User: The target is Vibrio ribosome hibernation protein YfiA: MKLNITGKNIEITSAIRNHIESKFKKLEKWQTDIISCQTTFSEEPGKQMKFEAVIKVPKGQLIASAIHEDLYAAINEVEQKLERQLNKLQHKPDARRAEKPEVVEEE
The starting nanobody is: QVQLVESGGGSVQAGGSLRLSCAASGQTSSIKSYGWFRQAPGKEREGVAALSIVYGLTYYADSVKGRFTVSLDNAKNTVYLQMNSLKPEDTALYYCAAIVTGAGVLTRPADADYWGQGTQVTVSA

A model of the two together, with the target as the first chain:
Amino acid sequence: MKLNITGKNIEITSAIRNHIESKFKKLEKWQTDIISCQTTFSEEPGKQMKFEAVIKVPKGQLIASAIHEDLYAAINEVEQKLERQLNKLQHKPDARRAEKPEVVEEE
Amino acid sequence: QVQLVESGGGSVQAGGSLRLSCAASGQTSSIKSYGWFRQAPGKEREGVAALSIVYGLTYYADSVKGRFTVSLDNAKNTVYLQMNSLKPEDTALYYCAAIVTGAGVLTRPADADYWGQGTQVTVSA
């Protein structure tokens, strides 16, 4: 799985990169359906961080985000949201190519 | 109870360099992030650079990226701001700040828990 990790005006350390890679390892169950995964950190008011992920799949994309004071909690929440979206896509074979990328009812 | 003391300010000609220091004392083990801010006369205090100790993340404002570097000597509880290629528009009172709650980078003045007194940087054309 191609995983890209960036920060808005933020330089990412190897420790953070390794944590994201480790948490996102669970997505390997859907690896044949995943073209790429782009992740982004940004700062938020109130001493919080936002973590956002965009997964490219055939004919569409899946998006999840979370805002937390605990960066690792934000990463975990995003990964869990993506698992739910990927599992839902897997149970709809005709729609697994995600022609309608914004169809995520349980986010 | 954290105290922050800045030093290293001064006057320099454009193109020059300065290194600011911020020595932390008191309950320094509680510090989660440091931030450098600046305030020019008649302007709002703005975030310049920050370092999260918890995550090892660094932040730089677009106006200073590539010219300024934030670093930490954790053994001395001292954070530094290396300022290279200084411009007249960098002239300001520079402040060190810290947070002891949360885990983000300290980029907004309203989020700071502790402030230093400030050190003046003047860059002449």
How does it sit?

Advisor: Every structure and outcome here is computed, not measured. Numbering runs sequentially along each chain, without an antibody scheme.

The binder's CDR2 and adjoining framework lie along the target's Asn9 to Thr13 loop, with binder Tyr55 reaching target Asp70, Leu71 and Tyr72. CDR3 covers target Glu43 to Lys47, where binder Asp113 forms a salt bridge with Lys47.

User: What does Gly102Tyr do in the binder's CDR3?

Advisor: It is expected to help, and becomes the best design so far. Glycine only grazes target Lys47 and Glu69. Tyrosine rests against both, plus Glu43 and Gln48, and hydrogen-bonds to Glu43 and the Gln48 backbone. It seems to fill unused space with a ring and a polar tip.

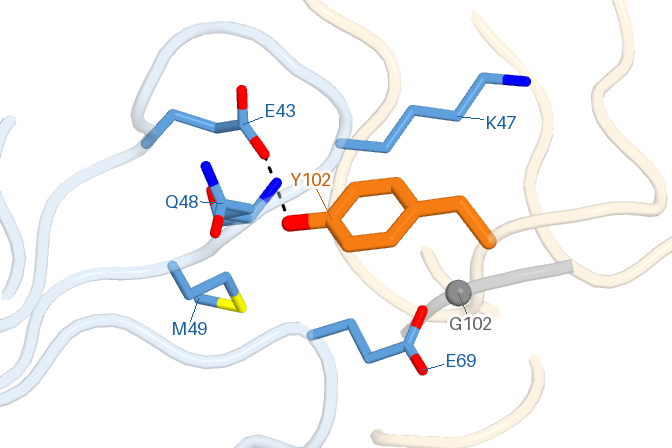
Gly102Tyr near target Glu43, Lys47, Gln48 and Glu69, with the old side chain gray, the new orange and target residues blue. The close-ups each come from a single predicted structure, whose polar contacts are dashed; some don't hold up in repeat predictions, and the text doesn't count them.

User: And Ile99Asp, also in CDR3?

Advisor: The variant ranks far lower. Isoleucine leans on target Lys47, while aspartate yields no reliable pose. Opposite charges might look attractive, but this position may need hydrophobic bulk.

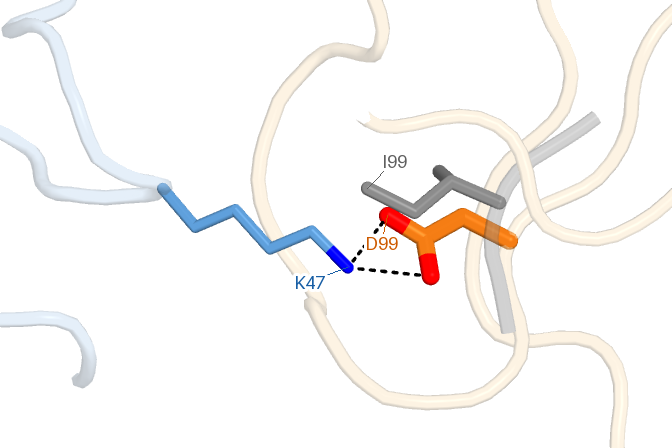
Ile99Asp beside target Lys47.

User: What about Leu57Tyr+Thr58Trp in CDR2?

Advisor: The pair is expected to hurt badly. Leucine nestles among target Ile10, Ile12, Ile16 and Met49, and threonine hydrogen-bonds to Glu11. The variant cannot be placed confidently. Two large rings may crowd the site, though neither is isolated.

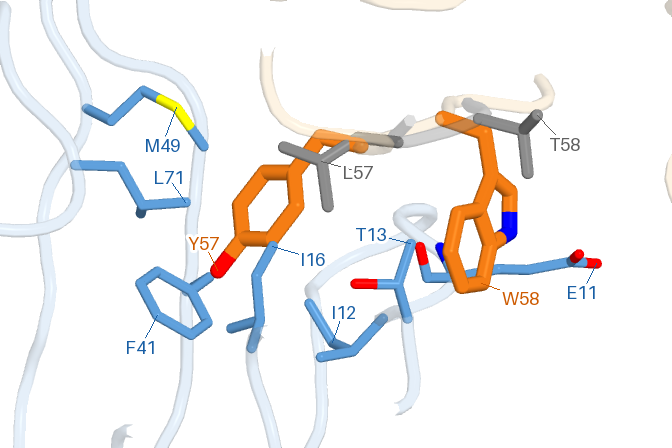
Leu57Tyr+Thr58Trp laid onto the earlier pose, near target Glu11, Ile12, Ile16 and Met49.

User: Next door, Tyr59Arg?

Advisor: That ranks much lower. Tyrosine lies against target Asn9, and arginine leaves the pose uncertain. A flexible, charged chain is probably a poor substitute for the flat ring.

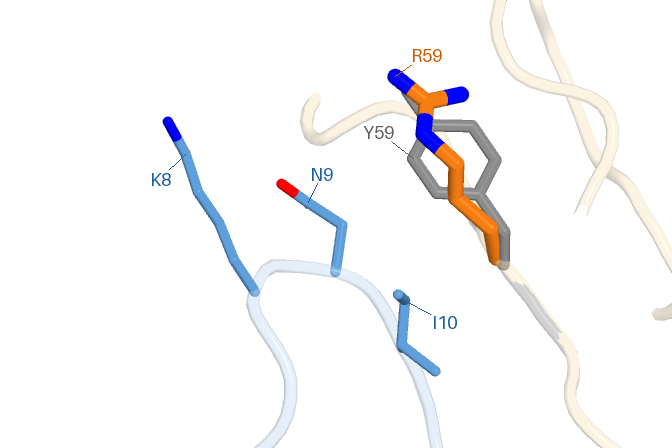
Tyr59Arg laid onto the earlier pose, beside target Lys8, Asn9 and Ile10.

User: How does Thr101Trp fare in CDR3?

Advisor: It is expected to hurt severely. Threonine hydrogen-bonds to target Lys47, whereas tryptophan gives no dependable pose. It removes the hydroxyl and may be too large here.

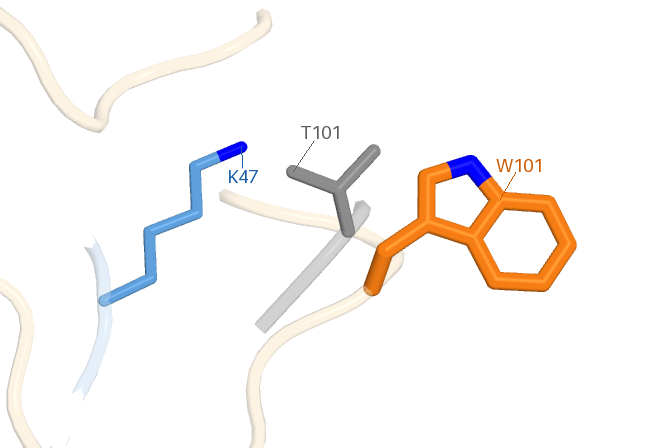
Thr101Trp beside target Lys47.

User: And Leu57Met+Thr58Lys?

Advisor: This ranks higher, and both edits join Tyr102 in the best design so far. Methionine keeps target Ile10 and Ile16, trading Ile12 and Met49 for Leu71. Lysine loses threonine's side-chain hydrogen bond to target Glu11 but preserves the backbone pairing. Methionine's flexibility may suit the hydrophobic patch, and lysine's charge the nearby glutamate, but the credit cannot be divided.

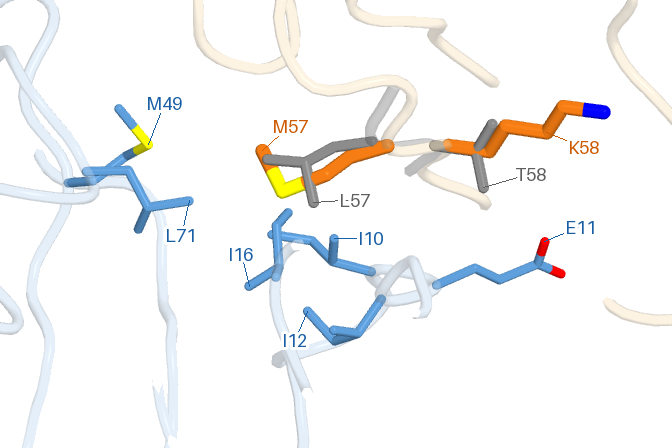
Leu57Met+Thr58Lys near target Ile10, Glu11, Ile16 and Leu71.

User: What happens with Asp111Asn in CDR3?

Advisor: It ranks lower. Aspartate rests on target Lys47. Asparagine does too, adding hydrogen bonds to Glu43 and the backbone of Glu44, Gly46 and Lys47. However, binder Tyr102 and Val105 lose their bonds to Glu43. That disruption, or losing a negative charge near Lys47, may outweigh the additions.

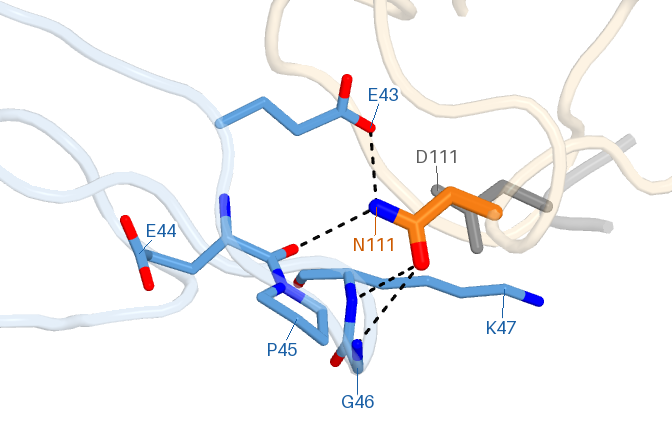
Asp111Asn along target Glu43 to Lys47.

User: And Arg108Gly+Asp111Asn?

Advisor: Together they are expected to hurt greatly. Arginine covers target Glu44 and Pro45 and bonds to the Glu44 backbone, while glycine merely brushes Glu43. Asparagine again bonds to Glu43 as binder Tyr102 and Val105 lose their bonds there. The drop exceeds that of Asp111Asn alone, suggesting that arginine's side chain matters.

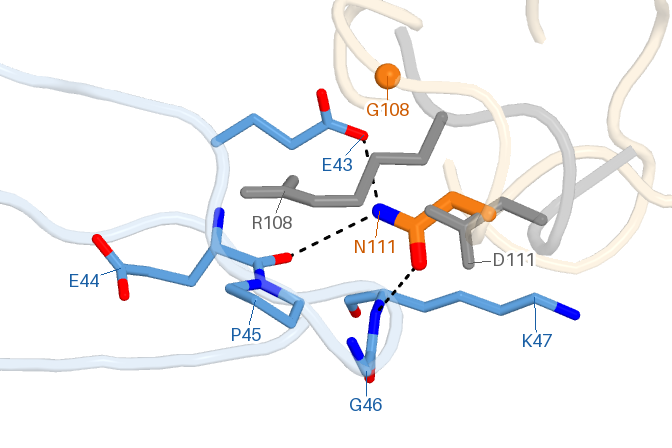
Arg108Gly+Asp111Asn along target Glu43 to Lys47.

User: Back in CDR2, Met57Phe?

Advisor: Phenylalanine ranks far lower. It keeps methionine's contacts with target Ile10, Ile16 and Leu71 and adds Phe41, so the contacts don't explain the fall. The patch may accommodate an aliphatic chain better than a rigid ring.

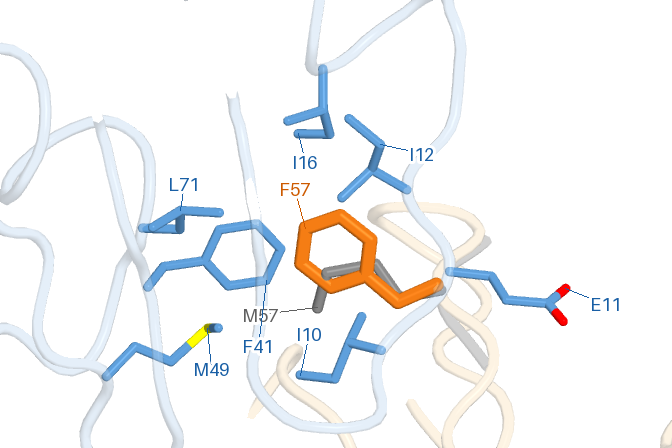
Met57Phe among target Ile10, Ile16, Phe41 and Leu71.

User: What about Arg108Gly alone?

Advisor: It is expected to hurt substantially. Arginine's hold on target Glu44 and Pro45 disappears, and glycine makes no lasting contact. Glycine may also loosen CDR3.

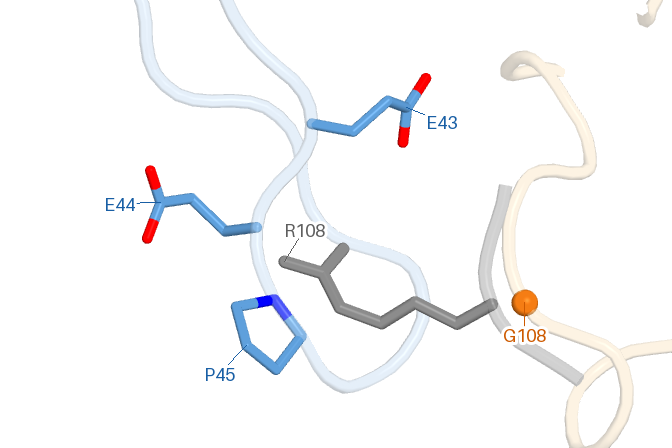
Arg108Gly near target Glu43, Glu44 and Pro45.

User: And Arg108Trp+Asp113Glu?

Advisor: The pair is expected to help, and both edits enter the best design so far. Tryptophan gives up arginine's hydrogen bond but still covers target Glu44 and Pro45. Glutamate retains the salt bridge to target Lys47 and now also lies against it. A ring suits proline, and a longer acid can reach along lysine, so either edit could be responsible.

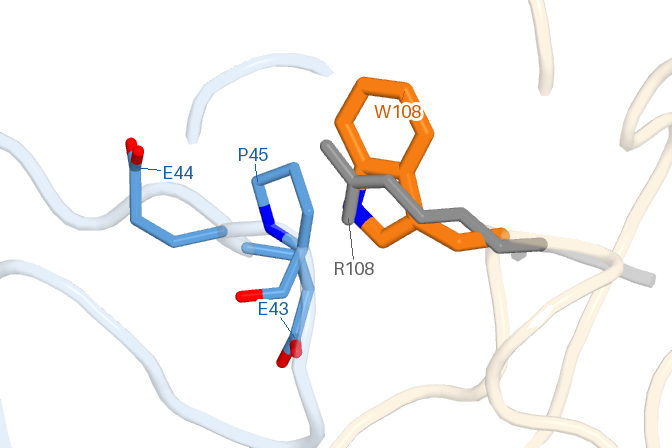
Arg108Trp near target Glu43, Glu44 and Pro45.

User: How does Asp111Asn do on this design?

Advisor: Here it ranks far lower. Aspartate now bonds to the backbone of target Gly46 and Lys47. Asparagine keeps those bonds and adds one to Glu43, but no longer rests on Gly46. These small shifts hardly explain the drop, so the lost charge is a plausible cause.

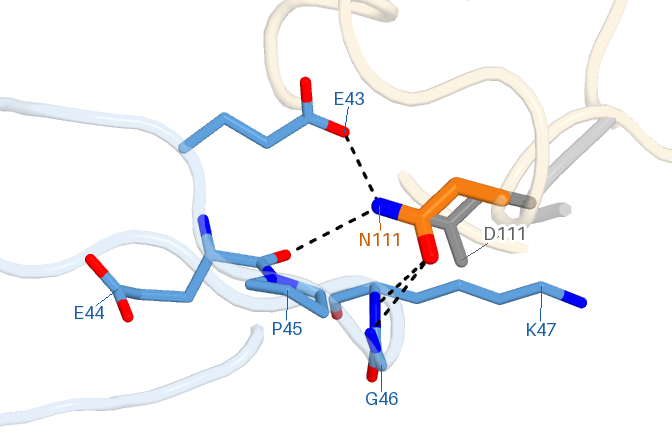
Asp111Asn along target Glu43 to Lys47.

User: What does Tyr59Lys do?

Advisor: It is expected to hurt considerably. Lysine keeps tyrosine's contact with target Asn9 and adds Ile10, but binder Tyr60 loses a backbone hydrogen bond to Asn9, and CDR3 loses contacts with target Glu43. As with arginine, the missing ring may unsettle the fit.

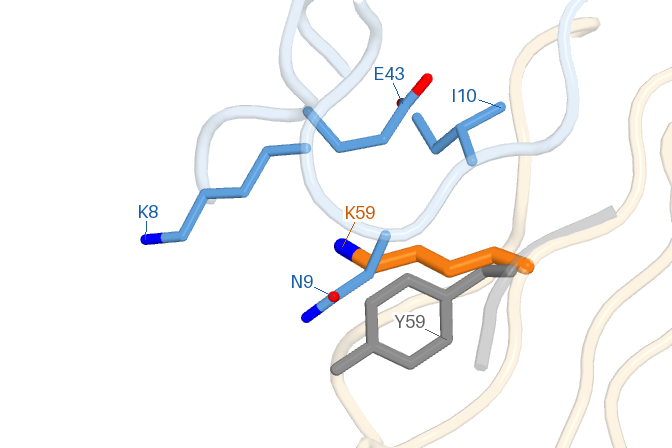
Tyr59Lys with target Lys8, Asn9, Ile10 and Glu43.

User: And Ala110Ser+Asp111Asn in CDR3?

Advisor: This variant ranks much lower. Alanine has no steady contact, and serine only skims target Pro45. Asparagine adds bonds to target Glu43 and the Glu44 backbone, while binder Val105 leaves Glu43. Asp111Asn already fares poorly alone, and serine does not rescue it.

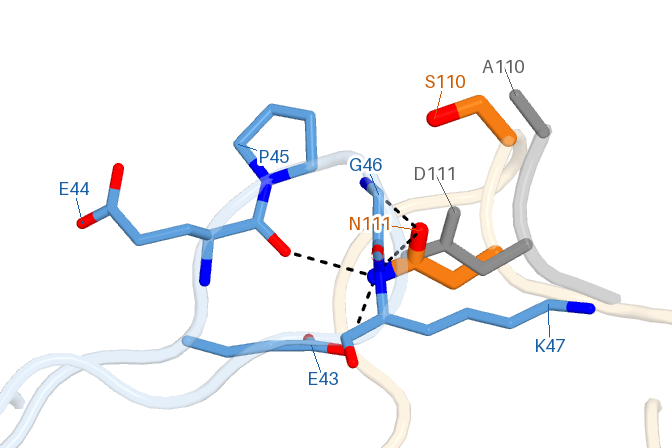
Ala110Ser+Asp111Asn along target Glu43 to Lys47.

User: What about Trp108Gly+Asp111Asn?

Advisor: That combination ranks far lower. Tryptophan's cover over target Glu44 and Pro45 gives way to a glycine backbone bond with Glu43. Asparagine also bonds to Glu43, while binder Tyr102 and Val105 lose their bonds to it. The new hydrogen bonds apparently cannot replace what is lost.

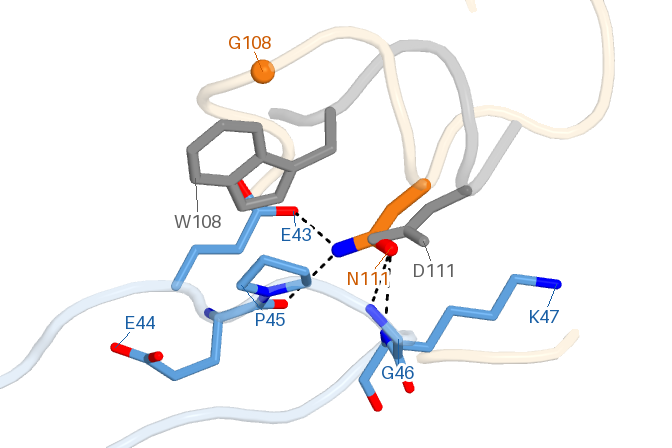
Trp108Gly+Asp111Asn along target Glu43 to Lys47.

User: And Trp108Gly by itself?

Advisor: It is expected to hurt sharply. Glycine abandons target Glu44 and Pro45, and binder Asp111 loses its hold on target Gly46. A large side chain at 108 seems to support neighboring contacts too.

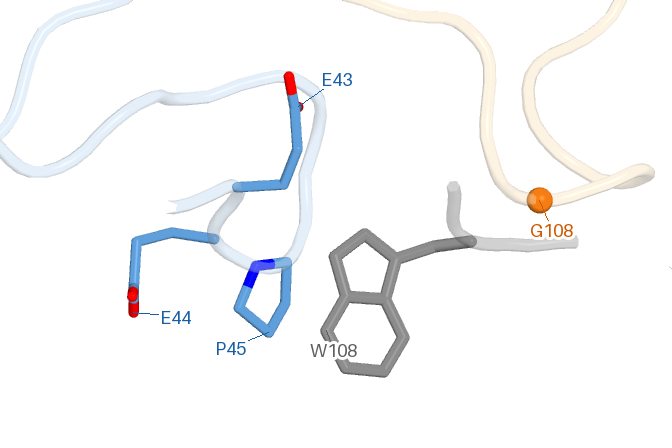
Trp108Gly near target Glu43, Glu44 and Pro45.

User: How about Ile99Ser+Glu113Asp?

Advisor: The pair ranks far lower. Neither isoleucine nor serine at 99 steadily touches the target in these designs. Aspartate keeps the salt bridge to target Lys47 but loses glutamate's snug fit against it. Ile99 may help shape CDR3, which would fit the Ile99Asp result, but these edits are not separated.

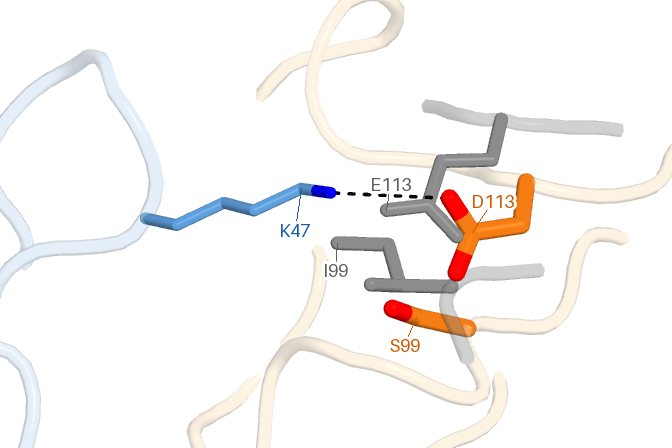
Ile99Ser+Glu113Asp with target Lys47.

User: Which design is best overall?

Advisor: The one carrying Leu57Met+Thr58Lys+Gly102Tyr+Arg108Trp+Asp113Glu. It ranks far higher than the start, with a confidently predicted interface.

Its sequence is: QVQLVESGGGSVQAGGSLRLSCAASGQTSSIKSYGWFRQAPGKEREGVAALSIVYGMKYYADSVKGRFTVSLDNAKNTVYLQMNSLKPEDTALYYCAAIVTYAGVLTWPADAEYWGQGTQVTVSA

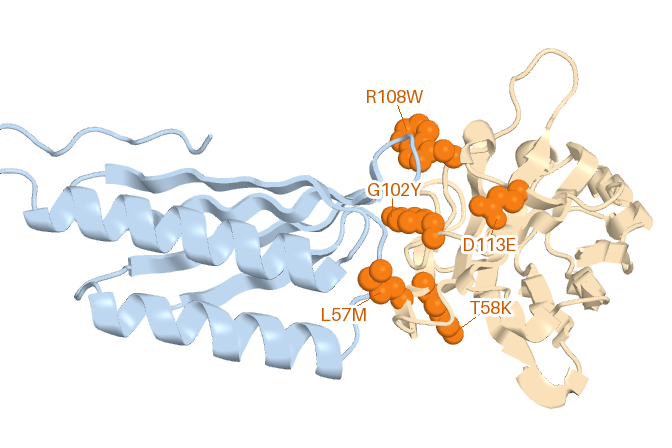
The final complex, with the target pale blue, the binder pale orange and the changed side chains as orange spheres.

User: What does this target want from a binder?

Advisor: Around CDR2, the predictions favor an aliphatic chain at binder position 57 against target Ile10 and Ile16, and tyrosine at 59 against Asn9. Binder Lys58 and Tyr60 pair with the target backbone, while Tyr55, never varied, holds target Asp70, Leu71 and Tyr72.

In CDR3, they favor tyrosine at 102 between target Glu43 and Glu69, and a large side chain at 108 over Glu44 and Pro45. Target Lys47 is best surrounded by binder Thr101 and acids at 111 and 113, with Ile99 retained nearby.

They disfavor rings at 57, positive charges at 59, polar replacements at 99, tryptophan at 101, glycine at 108 and asparagine at 111, even when it adds hydrogen bonds.